Client: The target is the haemolysin activator HlyB C-terminal domain-containing protein from Limnohabitans sp. 2KL-1.
Target sequence: MGSDVGTYRYAEVTVQWCHALYEPGFWQFKASGLIRFKPSGELSSLDRFYLGGQDTVRGYSLGSASGDQGVLAQLEMRRSLRYAGLVSGEAYAFLDWGTAQDPAKSASDRLRSAGLGAQLKVNDTLGVDVMASRQLAPHLTSPTRVMVRLVLSH
Starting binder, a 67-residue minibinder: GSYLMIEIRLYDGDELLYRILIIQDLDAKVPVYNFYYLDKDKEIKKIVIEADNIEDALKEFFEKINQ

Here is the predicted structure of the unmutated complex.
């Protein structure tokens, strides 16, 4: 703990706020942020910060932006779905934003996207997630996407 | 209900040197911060700190783990 804290190469700080309303309909509101920064020294190319893909700025391919430092912000709203009186999944909407600074470039790459989706429960172990996303800025390859994912829980 | 979660991760390349997770229940009447960290033996430890703000909570946390 002690001396190693003063010799690190880079740091990531994540902050997540969650607010749940249980009636009517069980809403969840999430806001999260991640900051990656390099206080000093040089990073190897293997230590890059990447944006894009399902976990960061949804709707862009993984690595659509990269650099040594960066920021990611995500807003998401979810609501329980009901069928025949039973909760069968969640519908959600999101806004994702991120930027990455590459020292080999004169400007930072910036990505912004929004989307909608639903996660549906097929049975106790299997779910399906359907998501539609839109690249808001910049428009890269296939700026509107629909993705279907199988989700296993156990 | 509402909560705030803060995670701090320090790296040297792909080596994780340090990790602190802080969870605060925002519905509580007084600010209470739950700190989770790895000790020297890589075991998860928990410290609960009541403080007026996150800055004071962090100061107390580091004072406690340096004893």
């Amino acid at each position: 703990m002690g001396s190693d804290v003063g010799t690190y190469r880079y740091a990531e700080v994540t902050v997540q706020w969650c607010h749940a309303l249980y009636e009517p309909g069980f809403w969840q509101f999430k806001a999260s942020g991640l900051i990656r920064f390099k206080p000093s020294g040089e990073l190897s190319s293997l230590d890059r910060f990447y944006l894009g893909g399902q976990d960061t700025v949804r709707g862009y391919s993984l690595g659509s932006a990269s650099g040594d430092q960066g920021v990611l912000a995500q807003l998401e709203m979810r609501r329980s779905l009901r069928y025949a009186g039973l909760v069968s999944g969640e519908a959600y909407a999101f806004l994702d934003w991120g930027t990455a600074q590459d020292p080999a470039k004169s400007a930072s790459d910036r990505l912004r996207s929004a989307g909608l989706g639903a996660q549906l429960k097929v049975n106790d172990t299997l779910g399906v997630d359907v998501m539609a996303s839109r690249q808001l800025a910049p428009h890269l390859t296939s700026p509107t996407r629909v993705m279907v994912r199988l989700v296993l829980s156990h | 209900g509402s909560y705030l979660m803060i995670e701090i991760r320090l790296y040297d390349g792909d080596e994780l040197l340090y990790r602190i997770l802080i969870i605060q229940d925002l519905d509580a009447k007084v600010p209470v911060y739950n700190f989770y960290y790895l000790d020297k033996d890589k075991e998860i430890k928990k410290i609960v700190i009541e403080a007026d703000n996150i800055e004071d909570a962090l100061k107390e946390f580091f004072e406690k783990i340096n004893q």
Structures and outcomes alike are computed by a model, and no experiment has checked them.

Client: The first step is L10Y/L26I. On the binder's first strand, Leu10 packs on the target's Val5, Tyr8 and Ala11. Leu26, in a loop, only grazes the target's Trp17. Will L10Y/L26I let the binder engage the target more strongly?

Consultant: Yes, more strongly, by prediction, and both mutations enter the template. Tyr10 now packs on the target's Arg9, Tyr10 and Ala11, while Ile26 makes only slight contact with Trp17 and Cys18. A broad aromatic ring probably suits these neighbours, though the two mutations aren't separated.

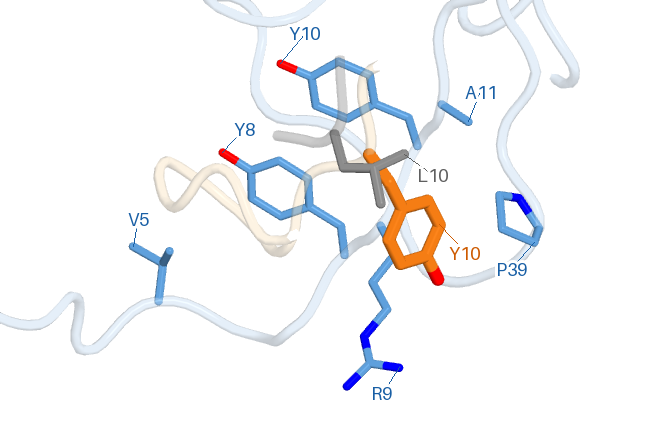
L10Y on the binder, old side chain gray and new one orange, near the target's Val5, Tyr8, Arg9, Tyr10, Ala11 and Pro39 in blue. Throughout, dashed lines are the polar contacts of just the one model drawn; the discussion ignores those that don't recur across predictions.

Client: Next is Y11H/I26L, which returns position 26 to leucine. The binder's Tyr11, on the first strand, pairs backbone to backbone with the target's Tyr10 and packs on it. Ile26 makes that slight contact with Trp17 and Cys18. Is binding gained or reduced with Y11H/I26L?

Consultant: Neither; predicted binding is unchanged, and the template stays as it was. His11 keeps both the pairing and the packing, and Leu26 still touches Trp17 lightly. Histidine is also an aromatic ring, which may be why it can stand in for tyrosine here.

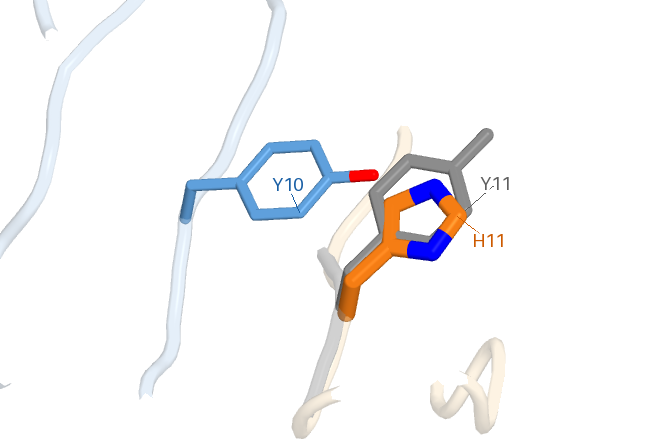
Y11H on the binder, beside the target's Tyr10.

Client: Then Y10N/Y11L, two neighbours on the first strand. The binder's Tyr10 packs on the target's Arg9, Tyr10 and Ala11; its Tyr11 pairs with and packs on the target's Tyr10. What's the verdict on Y10N/Y11L?

Consultant: Unfavourable, with much weaker predicted binding, so the template stays. The model can't place either new residue reliably, so there are no contacts to compare. Losing two aromatic rings at once is a plausible cause, but the step doesn't show which loss matters more.

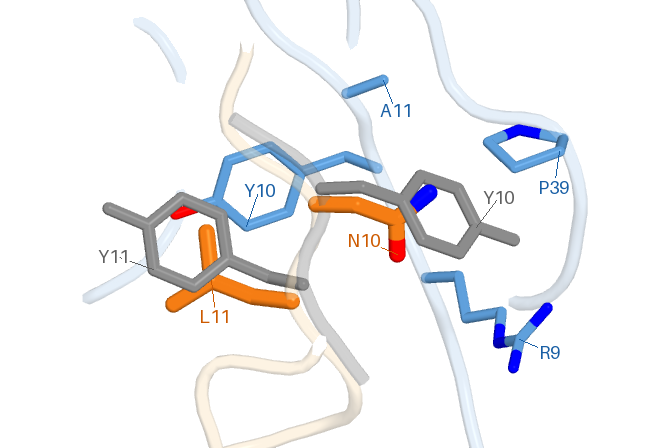
Y10N and Y11L on the binder, near the target's Arg9, Tyr10, Ala11 and Pro39.

Client: The next step is Y3F/E7A, also on the first strand. Tyr3 hydrogen-bonds to the target's Gln16, packs on Gln16 and Cys18, and pairs with Cys18 through the backbone. Glu7 pairs with the target's Thr14, backbone only. Will Y3F/E7A let the binder engage the target more strongly?

Consultant: No, far less strongly, the model predicts. The template is kept. Phe3 still pairs with and packs on Cys18 but loses its contacts with Gln16; Ala7 keeps its pairing. Phenylalanine has no hydroxyl to hydrogen-bond with, which may explain part of the loss, but E7A could contribute too.

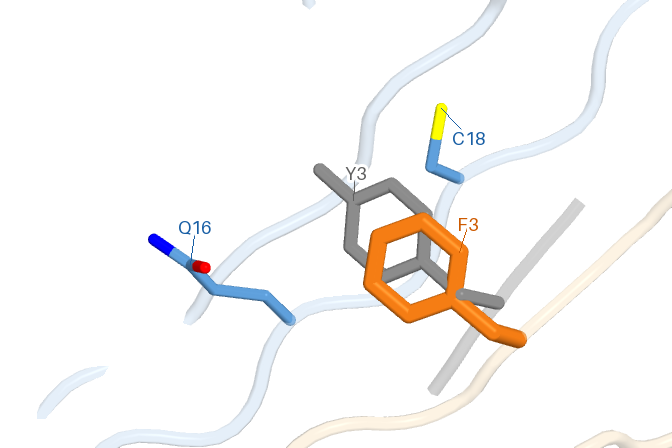
Y3F on the binder, near the target's Gln16 and Cys18.

Client: Y11H comes back, this time as Y11H/R19Y. The binder's Tyr11 still pairs with and packs on the target's Tyr10. Arg19, on the second strand, has no steady contact with the target. Is binding gained or reduced with Y11H/R19Y?

Consultant: Gained, by prediction, and both mutations join the template. His11 keeps its contacts, Tyr19 makes no steady ones, and the binder's Met5 now also packs on the target's Thr14. These contacts don't clearly explain the gain. Y11H changed nothing alongside I26L, so neither mutation can claim the credit.

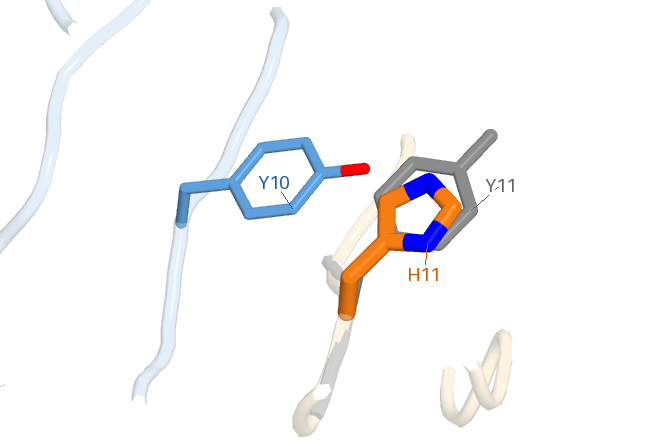
Y11H on the binder, beside the target's Tyr10.

Client: Now S2W/I26W, both in loops. Ser2's side chain hydrogen-bonds to the backbone of the target's Ala20, and Ile26 lightly touches Trp17 and Cys18. What's the verdict on S2W/I26W?

Consultant: Unfavourable: predicted binding is much weaker, and the template doesn't change. Trp2 packs on the target's Trp17 and His19 but loses the hydrogen bond to Ala20. Trp26 moves to a faint contact with Tyr22. Two bulky rings may simply be too large for these spots.

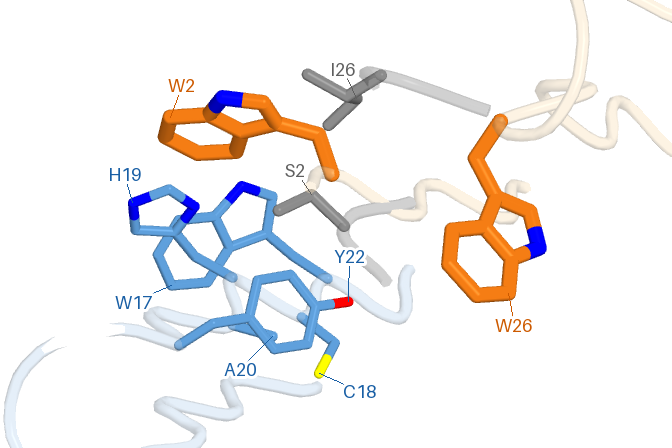
S2W and I26W on the binder, near the target's Trp17, Cys18, His19, Ala20 and Tyr22.

Client: The next step is M5D/D12E on the first strand. Met5 packs on the target's Thr14 and Gln16 and pairs with Gln16 through the backbone. Asp12 packs on the target's Arg9 and forms a salt bridge with it. Will M5D/D12E let the binder engage the target more strongly?

Consultant: No, it is predicted to bind far less strongly, so the template stands. Asp5 keeps the pairing but loses all the packing; Glu12 keeps its packing and salt bridge. The likelier culprit is position 5, where a short, charged side chain replaces a long, greasy one.

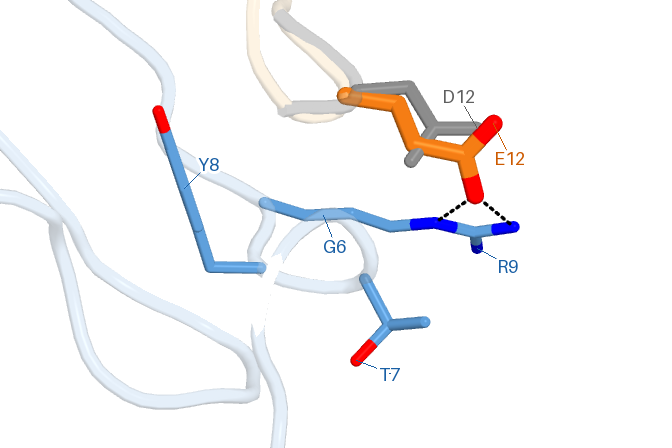
D12E on the binder, near the target's Gly6, Thr7, Tyr8 and Arg9.

Client: Then M5R/E7R. Met5 has the contacts just described, and Glu7 pairs with the target's Thr14 through the backbone alone. Is binding gained or reduced with M5R/E7R?

Consultant: Neither, according to the model, and the template remains. Arg5 keeps its pairing and its packing on Gln16 but loses Thr14; Arg7 keeps its pairing. The binder's Arg9 gains a salt bridge with the target's Glu12 but also sits near the like-charged Arg36. Those charge effects may offset each other.

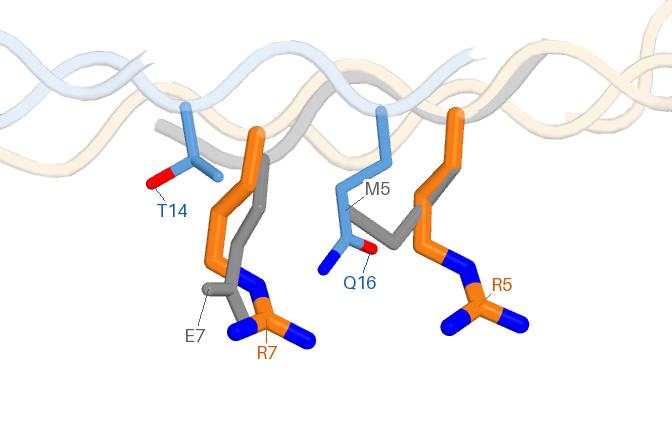
M5R and E7R on the binder, near the target's Thr14 and Gln16.

Client: E7R returns in E7R/D12Y. Glu7 has only its backbone pairing with Thr14, while Asp12 holds the salt bridge and packing with the target's Arg9. What's the verdict on E7R/D12Y?

Consultant: Neutral. Predicted binding is unchanged, as is the template. Arg7 keeps its pairing. Tyr12 loses the salt bridge, but its side chain hydrogen-bonds to the backbone of the target's Gly6 and packs on Gly6, Thr7 and Arg9. That larger contact may make up for the lost charge.

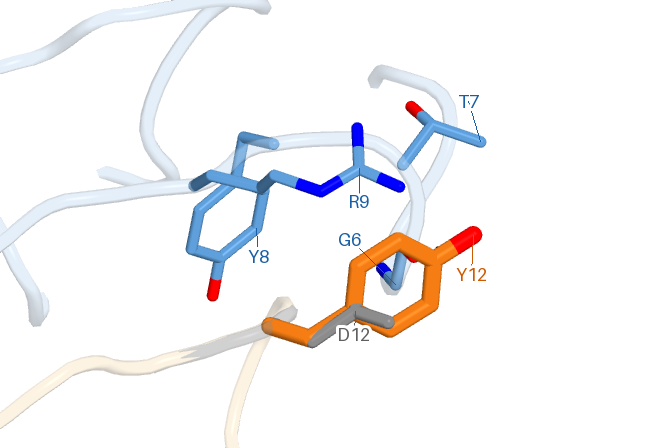
D12Y on the binder, near the target's Gly6, Thr7, Tyr8 and Arg9.

Client: Next, I6V/G13S. Ile6, on the first strand, packs on the target's Val15. Gly13, in the loop that follows, pairs with the target's Tyr8 through the backbone. Will I6V/G13S let the binder engage the target more strongly?

Consultant: No, about as strongly, by prediction, so neither is adopted. Val6 still packs on Val15, one greasy side chain replacing another. Ser13 keeps the pairing and adds packing and a side-chain hydrogen bond to the backbone of Tyr8, yet the extra contact brings no predicted gain.

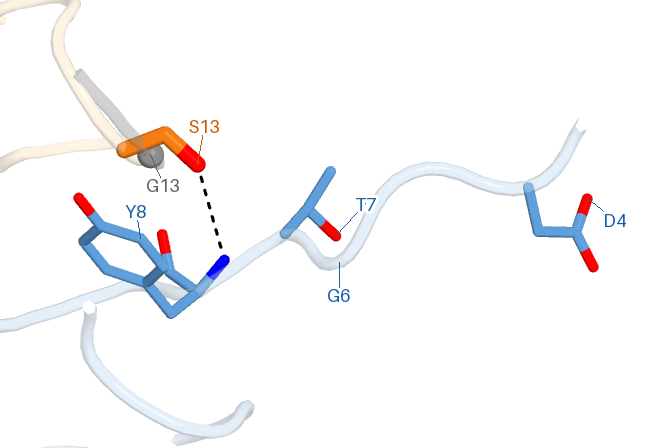
G13S on the binder, near the target's Asp4, Gly6, Thr7 and Tyr8.

Client: Now S2A/R9Q. Ser2's side chain hydrogen-bonds to the backbone of Ala20. The binder's Arg9, on the first strand, pairs with the target's Glu12 through the backbone. Is binding gained or reduced with S2A/R9Q?

Consultant: Reduced, and by a large margin in the model; the template holds. Ala2 packs on the target's His19 but can't replace the lost hydrogen bond. Gln9 keeps its pairing but has no positive charge to offer the acidic Glu12. Either change could be responsible.

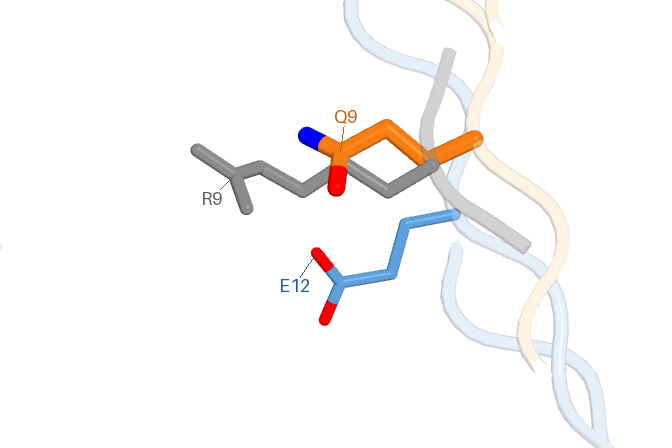
R9Q on the binder, near the target's Glu12.

Client: Another pair is S2T/M5K. Ser2 has its hydrogen bond to Ala20, and Met5 its pairing with Gln16 and packing on Thr14 and Gln16. What's the verdict on S2T/M5K?

Consultant: Unfavourable, with weaker predicted binding; the template is unaltered. Thr2 gives up Ala20, packs on the target's Trp17 and His19, and hydrogen-bonds to His19. Lys5 keeps its contacts with Gln16 but loses Thr14. Contacts are mostly traded, so they don't clearly explain the drop.

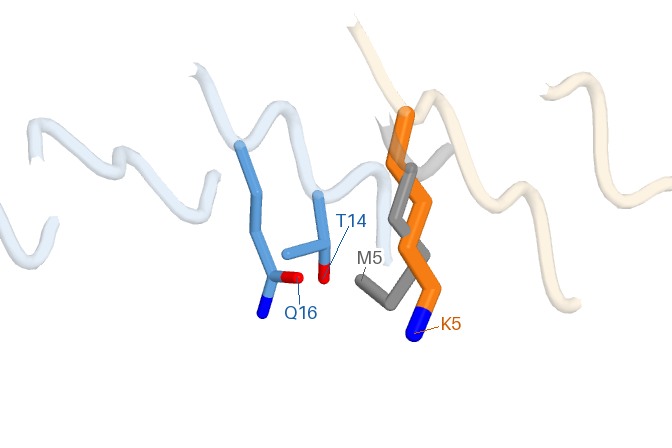
M5K on the binder, near the target's Thr14 and Gln16.

Client: R9Q is back, in R9Q/H11N. The binder's Arg9 pairs with the target's Glu12, and its His11 pairs with and packs on the target's Tyr10. Will R9Q/H11N let the binder engage the target more strongly?

Consultant: No, less strongly, the model expects, and the template carries on. Both backbone pairings survive, Gln9 now packs on Glu12, and Asn11 still packs on Tyr10. With the contacts intact, the loss of a positive charge, an aromatic ring or both is the likelier cause.

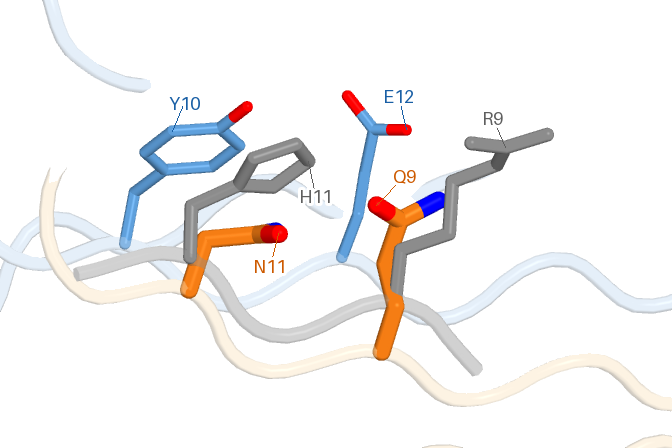
R9Q and H11N on the binder, near the target's Tyr10 and Glu12.

Client: Then R9L/I26V. The binder's Arg9 has the same pairing with Glu12, and Ile26 still only touches Trp17 and Cys18 lightly. Is binding gained or reduced with R9L/I26V?

Consultant: Reduced, and heavily, by prediction. The template stays put. Leu9 keeps the pairing and packs on Glu12, while Val26 loses steady contact. A greasy side chain is a poor partner for an acid, so R9L is the stronger suspect, though not an isolated one.

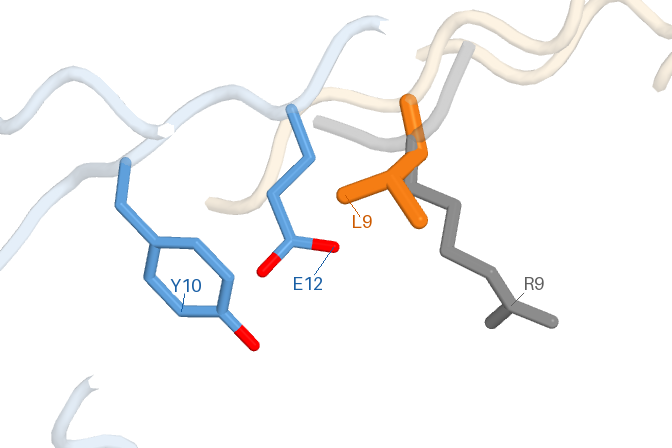
R9L on the binder, near the target's Tyr10 and Glu12.

Client: D12E reappears in D12E/I26L. The binder's Asp12 packs on and forms a salt bridge with the target's Arg9; Ile26 has its slight contact with Trp17 and Cys18. What's the verdict on D12E/I26L?

Consultant: Favourable: predicted binding improves, and both mutations enter the template, putting the starting leucine back at 26. Glu12 keeps the packing and the salt bridge, and Leu26 touches the same two residues. The contacts are the same, so they don't explain the gain or say which mutation brings it.

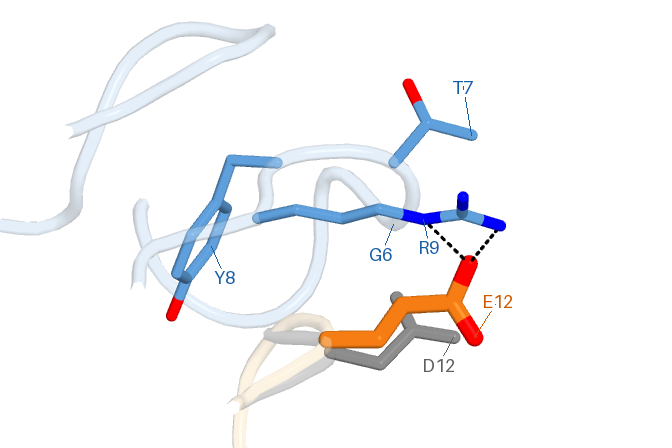
D12E on the binder, near the target's Gly6, Thr7, Tyr8 and Arg9.

Client: Next is L4F/E12Y, on the first strand. Leu4 lightly touches the target's Val15, Gln16 and Trp17, and the binder's Glu12 has its salt bridge and packing with Arg9. Will L4F/E12Y let the binder engage the target more strongly?

Consultant: No, about as strongly, in the model's view, so the template is retained. Phe4 packs on Val15, but the binder's Ile6 no longer does. Tyr12 packs on Thr7 and Arg9 without the salt bridge. Gains and losses may roughly cancel.

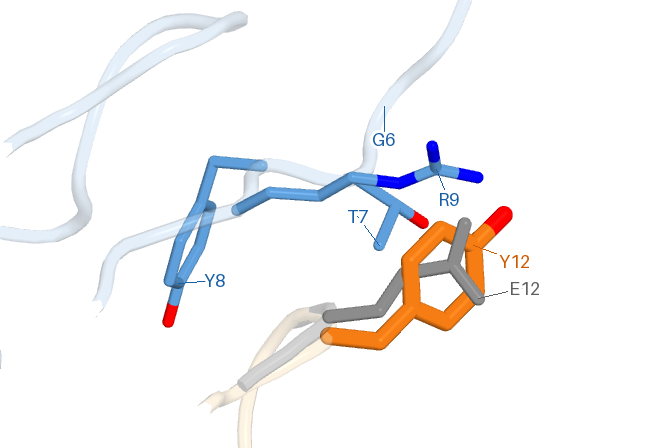
E12Y on the binder, near the target's Gly6, Thr7, Tyr8 and Arg9.

Client: Now E7S/E12W. Glu7 pairs with Thr14 through the backbone, and the binder's Glu12 keeps its salt bridge and packing with the target's Arg9. Is binding gained or reduced with E7S/E12W?

Consultant: Reduced, by prediction, and the template is unchanged. Ser7 keeps its pairing and adds a side-chain hydrogen bond to Thr14. Trp12 packs on Arg9 and hydrogen-bonds to the backbone of Gly6, but the salt bridge goes. Tyrosine at 12 is tolerated without that bridge, so its loss alone is a weak explanation; tryptophan's extra bulk may add to it.

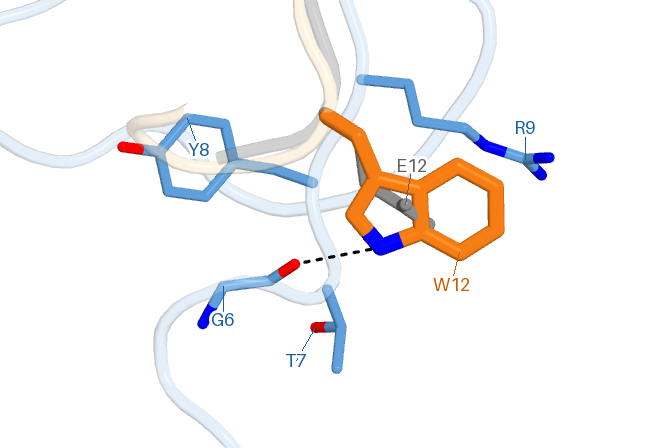
E12W on the binder, near the target's Gly6, Thr7, Tyr8 and Arg9.

Client: Then Y10D/G13K. The binder's Tyr10 packs on the target's Arg9 and Ala11, and Gly13 pairs with Tyr8 through the backbone. What's the verdict on Y10D/G13K?

Consultant: Unfavourable, with far weaker predicted binding, and the template stands. Neither new residue is placed with any certainty, so contacts can't be compared. Swapping a large aromatic ring for a small acid is a likely cause, but G13K may share the blame.

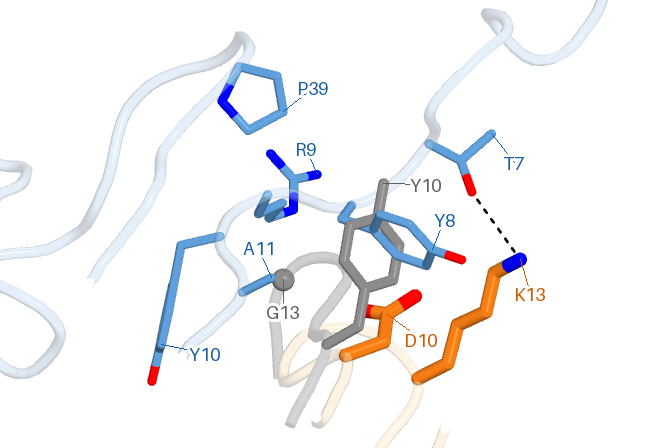
Y10D and G13K on the binder, near the target's Thr7, Tyr8, Arg9, Tyr10, Ala11 and Pro39.

Client: Which design is the overall best?

Consultant: The template from the D12E/I26L step. It differs from the start by L10Y/Y11H/D12E/R19Y, and its predicted binding is far better.
Final sequence: GSYLMIEIRYHEGDELLYYILIIQDLDAKVPVYNFYYLDKDKEIKKIVIEADNIEDALKEFFEKINQ

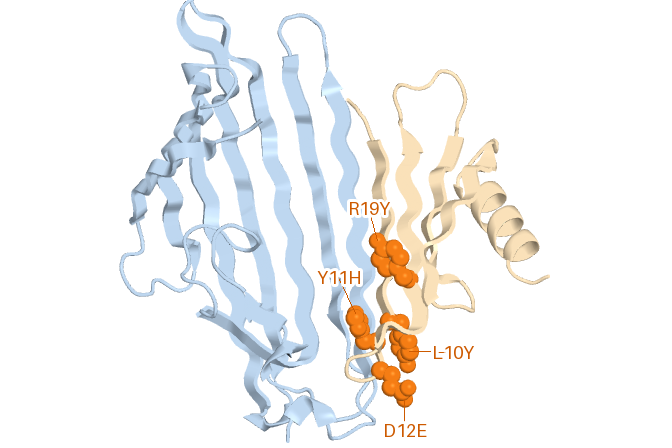
The whole final complex, target pale blue and binder pale orange, with the side chains that differ from the start as orange spheres.

Client: What does this target want from a binder?

Consultant: The predictions favor a first strand whose backbone pairs with the target's edge from Tyr10 to Cys18, through binder positions 3, 5, 7, 9 and 11. Side chains then decide how well it does.

At 10, they favor tyrosine; asparagine and aspartate both come with a collapse, each time beside another mutation. At 11, an aromatic ring looks suitable, histidine or tyrosine. At 9, keep arginine, facing the target's Glu12: glutamine and leucine accompany losses every time. At 3, tyrosine looks safer than phenylalanine, though that rests on one paired step.

At 2, keep the small, polar serine; alanine, threonine and tryptophan all appear in weaker designs, never alone. At 5, methionine is the safe choice: arginine is tolerated, lysine is doubtful and aspartate looks poor. At 12, an acid suits the target's Arg9; tyrosine is tolerated, tryptophan less clearly so. Positions 4 and 6 accept a change of greasy side chain, and 7 accepts arginine.

Avoid acids or small polar residues where the strand needs a ring or a long side chain, and avoid losing the positive charge at 9. Treat 19 and 26 as open questions, since their contacts don't explain the gains they accompany.